Redesigning a nanobody against a putative transcriptional regulator

The nanobody covers a patch of a putative transcriptional regulator made up of parts of two helices, nearby strands and the loops around them. The surface is rich in charged and polar side chains, with some nonpolar ones among them.

Target sequence: MAELGKLESTVMDVLWHADEPVLVRDVLEALTTDRALAYTTVLTVLDNLHRKGWAVREKDGKAYRYRPAGTREQMTARALRQVIETSTHPDLVLLHFARSASDRELHILKQVLHERESGG

Starting nanobody: QVQLVESGGGLVQAGDSLTLSCAASGRTFSLVSMGWFRQHPGKEREFVASIHLEAGVTYYADSVKGRFTISRDDVKNMVYLQMNSLKPEDTAVYYCAASTLTIDGDDTDIVNYWGQGTQVTVSS

Folding the sequences together gives this model.
Amino acid sequence: MAELGKLESTVMDVLWHADEPVLVRDVLEALTTDRALAYTTVLTVLDNLHRKGWAVREKDGKAYRYRPAGTREQMTARALRQVIETSTHPDLVLLHFARSASDRELHILKQVLHERESGG
Amino acid sequence: QVQLVESGGGLVQAGDSLTLSCAASGRTFSLVSMGWFRQHPGKEREFVASIHLEAGVTYYADSVKGRFTISRDDVKNMVYLQMNSLKPEDTAVYYCAASTLTIDGDDTDIVNYWGQGTQVTVSS
């Protein structure tokens, strides 16, 4: 599964709560209220999140500023789709998901299907 | 699983512009980035440009910054490379690339899918 580790998830929460792209120091400061972390540990985590596509970065002088690549819901949906794609039979996985869906889930799916049939 | 089809290559003169297109089809659900690499005769593929499909952030090789622009169709699964001010040294086979990881440099090992390539020839 394309999951985040515990520290990676914690760092993403910092990014999702930030109003602007943040420096490694900003993330470090946010986290040290709970525990001691090295700057290089936070840098490595942010670099991994960037490599995995969970975070994006841009140069600000000699350092990078990081922000989430999308909302928590958008990124969670992407992770779910990756689980489906890596299965032996993705279409069967999707079929079983749809057949076991709750009434609320079916309503959401029906609404999306109707939107596509009417051109969106 | 994912198929990439390039178009738009051709023969042009130095200073001209070209637009390359790449269509992705199949199971594109987990793609993180798409981009372009190029291969000069007798050399390895080198990074040109890429775009993060969720965030829209772009990356460029230094040799093409300011001249090339990568973009995507918001409907998705289409990526374009606008190539301006073409030089003879831009002559190469251009390959569309797609990855479940961020493409931001020459590391071809992270590329999951390649197109068949389209030739761009820039005469002096």

Residues are numbered sequentially along each chain, with no antibody numbering scheme. All structures here are computed, and every statement about binding comes from a prediction for the modelled interface, not from a measurement.

At the start, the nanobody's CDR1 loop lies against the target helix bearing Arg81 and Glu85. CDR2 meets the target's Gly53, Val56, Ala69 and Arg78, while CDR3 meets its His50, Arg51 and Arg57. Each variant is made from, and compared with, the best design so far, called the parent.

1. L53V shortens a CDR2 leucine that has no steady contact with the target. Predicted binding is unchanged, and the parent stays. Valine makes no lasting contact either, so this modest trim probably matters little to the interface.

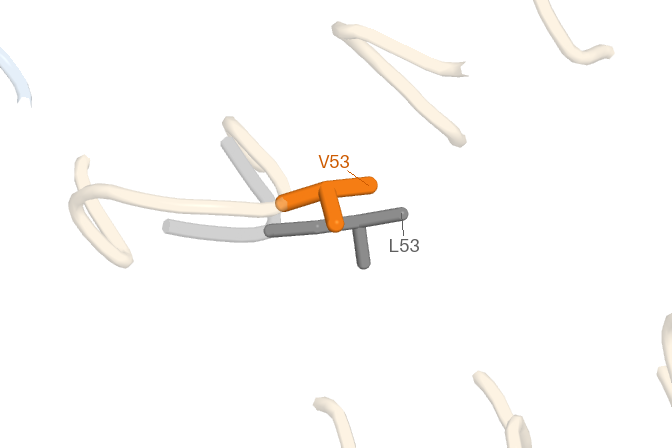
L53V has no target residue near enough to draw; close-ups show the old side chain in gray, the new one in orange and target residues in blue. The close-ups each come from a single predicted structure, whose polar contacts are dashed; some don't hold up in repeat predictions, and the text doesn't count them.

2. T28L and L101Y are made together. The binder's Thr28 in CDR1 has no stable contact, and its Leu101 in CDR3 only grazes the target's Arg51 and Lys52. This variant scores above the parent, and both replacements are carried forward. Leu28 still has no steady partner, but Tyr101 rests against Arg51 and Lys52, and the binder's Val32 and Glu54 gain packing on the target's Gly53 and Met75, respectively. An aromatic ring suits the long stems and positive tips of basic side chains, though the gain cannot be assigned to either replacement alone.

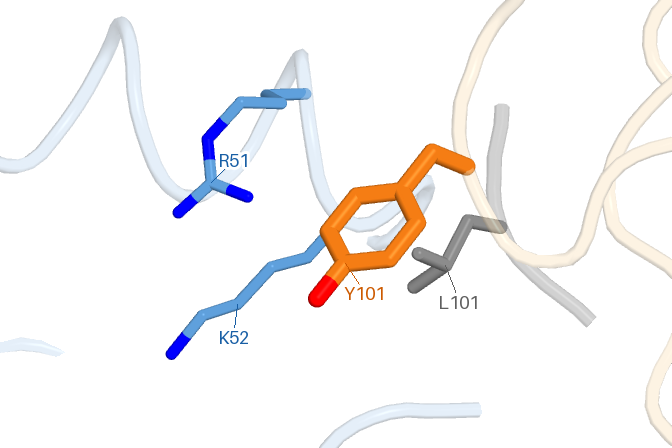
L101Y is shown with the target's Arg51 and Lys52.

3. F29A removes a CDR1 ring that lies against the target's Arg81, Gln82 and Glu85. Predicted binding is improved, and this variant becomes the parent. Alanine keeps the same neighbours, and the backbones of binder residues 28 and 29 now hydrogen-bond to Glu85. The smaller side chain probably lets the loop settle against the helix. The gain comes despite the loss of a salt bridge from the binder's Asp104 to the target's Arg57.

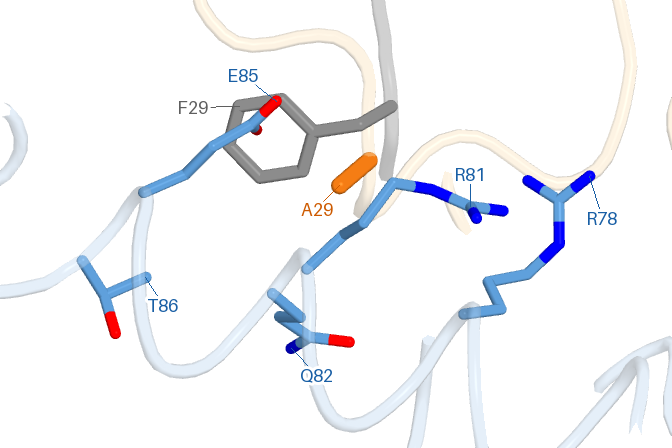
F29A is shown with the target's Arg78, Arg81, Gln82, Glu85 and Thr86.

4. L53P and E54K alter adjacent CDR2 positions. Leu53 has no steady partner, while Glu54 touches the target's Met75 and forms a salt bridge with its Arg78. The variant ranks far worse and is set aside. No reliable bound arrangement emerges, so new contacts cannot be read. Lysine would bring a positive charge near Arg78, and proline could distort the loop; either or both may be responsible.

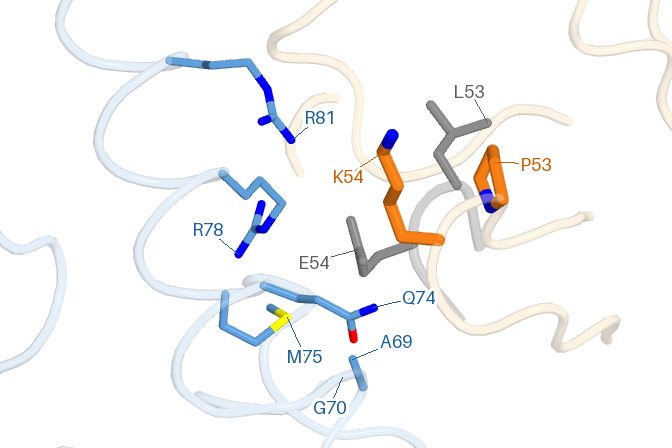
E54K and L53P are shown with target residues including Ala69, Met75 and Arg78.

5. V32P replaces a CDR1 valine that sits against the target's Met1 and Gly53. The variant is expected to be a weaker binder, so valine stays. Proline keeps the Met1 contact but loses Gly53. Along the loop, the binder's Arg27 and Leu28 lose their hydrogen bonds to the target's Glu85, while Ala29 and Ser30 form new ones. Proline's constrained backbone may shift CDR1 into a less favorable fit.

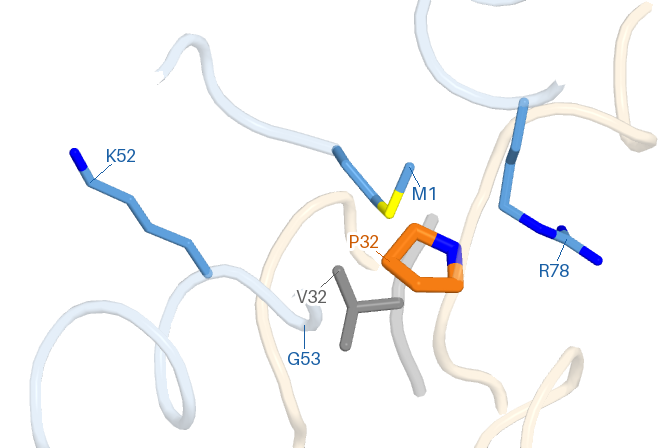
V32P is shown with the target's Met1, Lys52, Gly53 and Arg78.

6. S30I replaces a CDR1 serine that touches the target's Gln82 and shares a backbone-to-backbone hydrogen bond with its Met1. Predicted binding is reduced, and the parent is kept. Isoleucine only brushes Met1, Gln82, Glu85 and Thr86. The Met1 bond disappears, as do the backbone bonds from binder residues 28 and 29 to Glu85. This particular shape seems to unseat the loop, and the return of the Asp104 salt bridge does not make up for it.

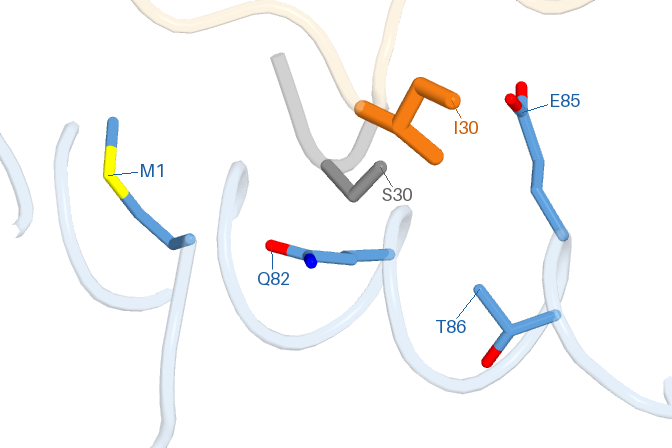
S30I is shown with the target's Met1, Gln82, Glu85 and Thr86.

7. A55S and V111I change the binder's Ala55, which lies on the target's Ala69, and its Val111, a CDR3 residue with no steady contact. The pair scores far below the parent and is dropped. Ser55 still touches Ala69, Ile111 gains no partner, and the Asp104 salt bridge reappears. CDR1, however, loses contacts with the target's Met1, Gln82 and Glu85. A hydroxyl may suit the nonpolar Ala69 poorly, but the local contacts do not explain so large a drop.

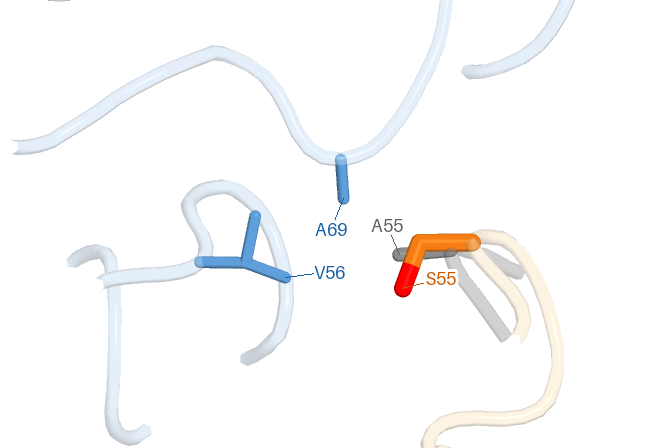
A55S is shown with the target's Val56 and Ala69.

8. S30G removes the side chain of the binder's Ser30, which touches the target's Gln82 while its backbone bonds to Met1. The variant ranks about level with the parent, which stays. Glycine keeps the Met1 bond and gives up the Gln82 contact, suggesting that the serine side chain contributes little.

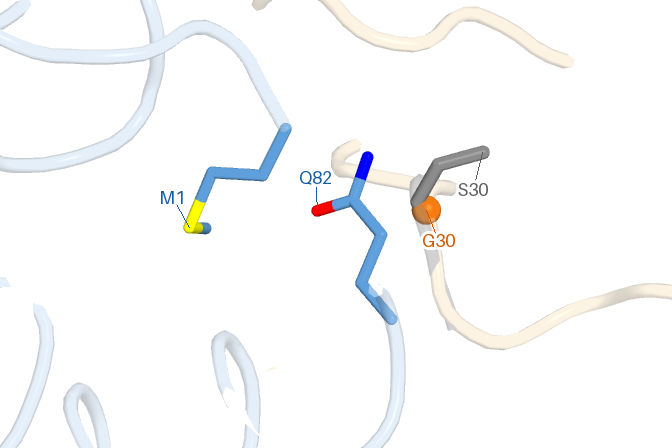
S30G is shown with the target's Met1 and Gln82.

9. H52Q and E54K both fall in CDR2. His52 hydrogen-bonds to the backbone of the target's Gly53 and lies against Gly53 and Val56; Glu54 meets the target's Met75 and Arg78. Together they are predicted to impair binding severely, and neither is kept. The model finds no dependable placement for the nanobody. E54K is shared with variant 4, which makes repulsion from Arg78 a plausible cause, but losing the histidine ring could also matter.

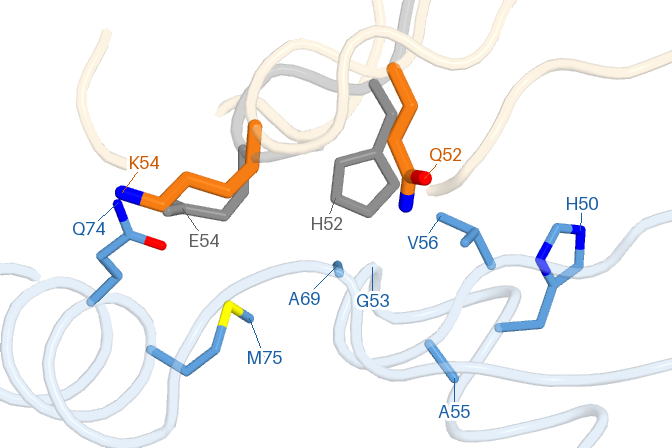
H52Q and E54K are shown with target residues including Gly53, Val56, Ala69 and Met75.

10. L53E puts a charge in place of the binder's noncontacting Leu53, and T102W enlarges a CDR3 threonine. Thr102 nestles against the target's His50 and Arg51 and hydrogen-bonds to the backbone of each. Predicted binding is greatly reduced, so the parent stands. The complex cannot be modelled with confidence. Tryptophan may be too large for threonine's close fit, although an effect of the new glutamate cannot be excluded.

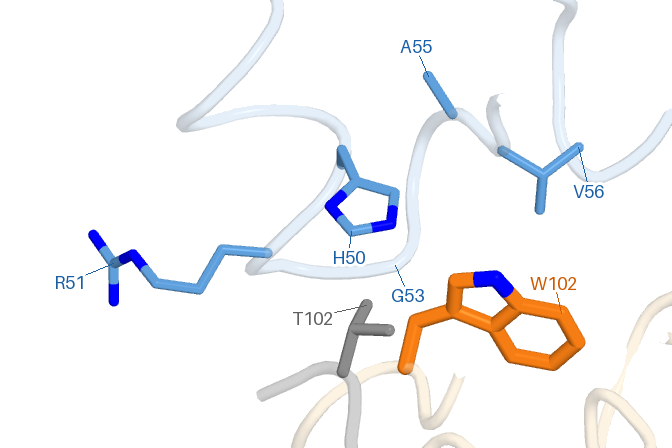
T102W is shown with target residues including His50, Arg51 and Gly53.

11. S30F and Y101L replace the binder's Ser30, which contacts the target's Met1 and Gln82, and its Tyr101, which rests on Arg51 and Lys52. Predicted binding is essentially unchanged, and neither is adopted. Phe30 loses the Met1 bond but lies against Gln82 and Thr86, while the binder's Ala29 gains backbone bonds to Arg78 and Gln82. Leu101 retains only Arg51. Gains and losses may cancel, or both replacements may be nearly neutral. Bulk alone therefore seems an inadequate explanation for the S30I result, and tyrosine is not indispensable at 101.

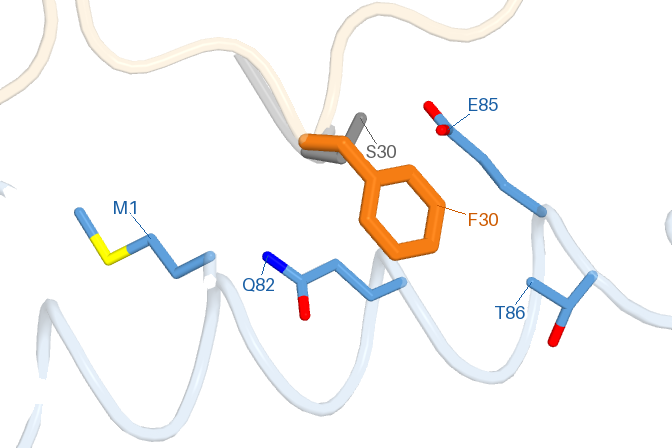
S30F is shown with the target's Met1, Gln82, Glu85 and Thr86.

12. E54I exchanges the binder's Glu54, with its Met75 contact and salt bridge to the target's Arg78, for a nonpolar residue. The variant is expected to be a stronger binder and becomes the parent. Isoleucine fits among the target's Met1, Ala69, Met75 and Arg78, and the binder's Ala29 gains a backbone bond to Arg78. The methionines, alanine and arginine stem offer a largely hydrophobic surface. Covering it is apparently worth more than the salt bridge, whose charges must shed water to pair.

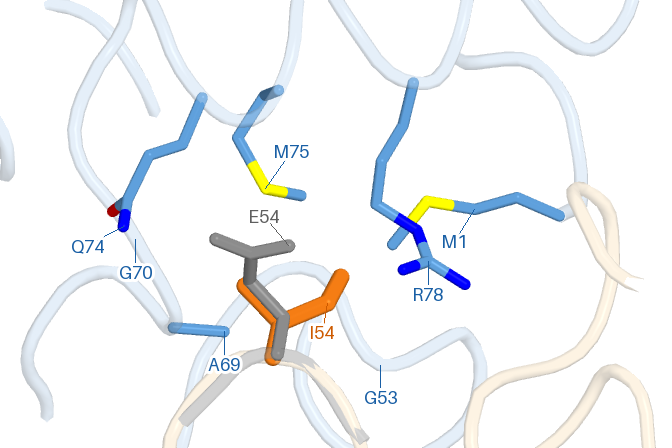
E54I is shown with target residues including Met1, Ala69, Met75 and Arg78.

13. S30A takes the hydroxyl from the binder's Ser30, which contacts the target's Gln82 and the backbone of Met1. It scores about the same as the parent and is not carried forward. Alanine preserves both interactions, consistent with the hydroxyl being dispensable.

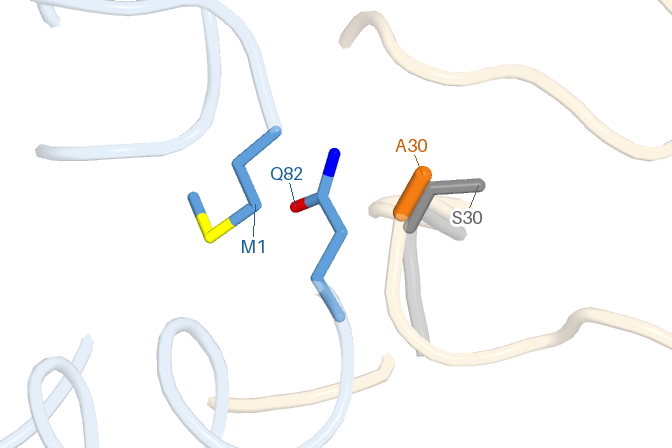
S30A is shown with the target's Met1 and Gln82.

14. V32Q and Y101Q place glutamine at two packing positions: the binder's Val32, against the target's Met1 and Gly53, and its Tyr101, against Arg51 and Lys52. The variant ranks far worse, and the parent remains. Gln32 loses Met1, while Gln101 loses Lys52 but hydrogen-bonds to Arg51. CDR1 also gives up contacts with the target's Gln82 and Glu85. The added hydrogen bond seems a poor exchange for the lost packing, though the two replacements cannot be judged separately.

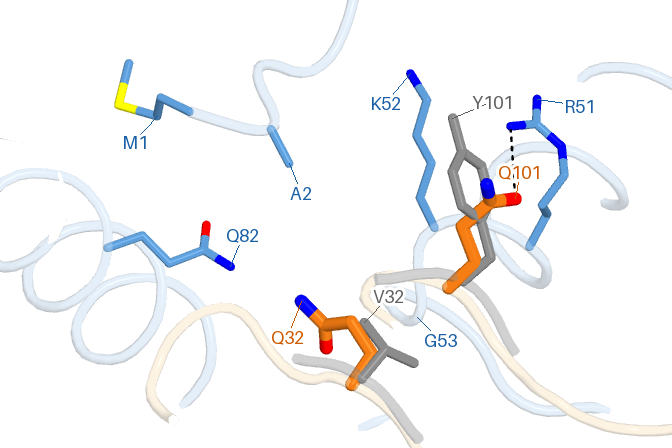
V32Q and Y101Q are shown with target residues including Met1, Arg51, Lys52 and Gly53.

15. S30T adds a methyl group to the binder's Ser30, beside the target's Gln82 and bonded to the backbone of Met1. Predicted binding is unchanged, so serine stays. Threonine keeps both contacts. Since it branches near the backbone as isoleucine does, branching alone is unlikely to explain the S30I result.

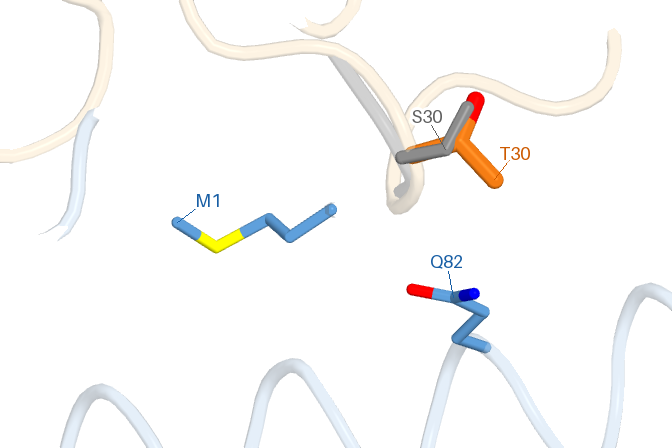
S30T is shown with the target's Met1 and Gln82.

The best design is variant 12, which carries T28L, F29A, E54I and L101Y. It ranks far better than the starting nanobody, and its interface is predicted with confidence.

Final sequence: QVQLVESGGGLVQAGDSLTLSCAASGRLASLVSMGWFRQHPGKEREFVASIHLIAGVTYYADSVKGRFTISRDDVKNMVYLQMNSLKPEDTAVYYCAASTYTIDGDDTDIVNYWGQGTQVTVSS

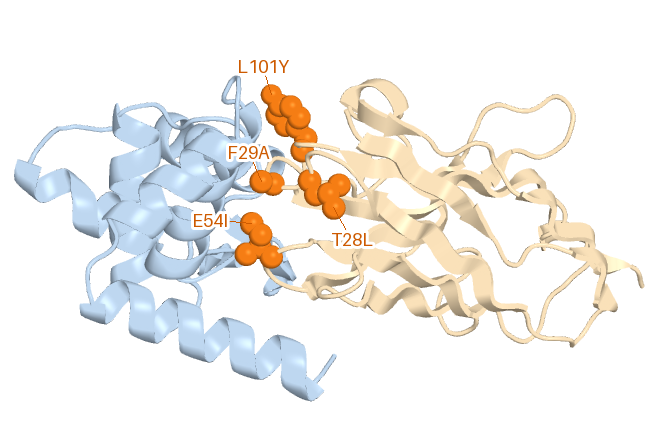
The final complex is shown with the target in pale blue, the binder in pale orange and the side chains that differ from the start as orange spheres.

For this target, the predictions favor close packing supported by backbone hydrogen bonds. The clearest preferences are alanine at binder position 29, where the CDR1 backbone engages the target's Arg78 and Glu85, and hydrophobic isoleucine at 54, among the target's Met1, Ala69, Met75 and Arg78. Binder position 30 accepts serine, glycine, alanine or threonine, and position 32 prefers valine to proline.

On weaker evidence from paired replacements, the predictions favor keeping the binder's His52 against the target's Gly53 and Val56, its Ala55 against Ala69, and compact Thr102 against His50 and Arg51. Position 101 appears to suit tyrosine or leucine lying along the target's Arg51. Neither the salt bridge to Arg57 nor the one to Arg78 appears necessary. The predictions argue against isoleucine at binder position 30 and proline at 32. With less certainty, they also disfavor lysine at 54, tryptophan at 102, and polar replacements at 32, 55 and 101.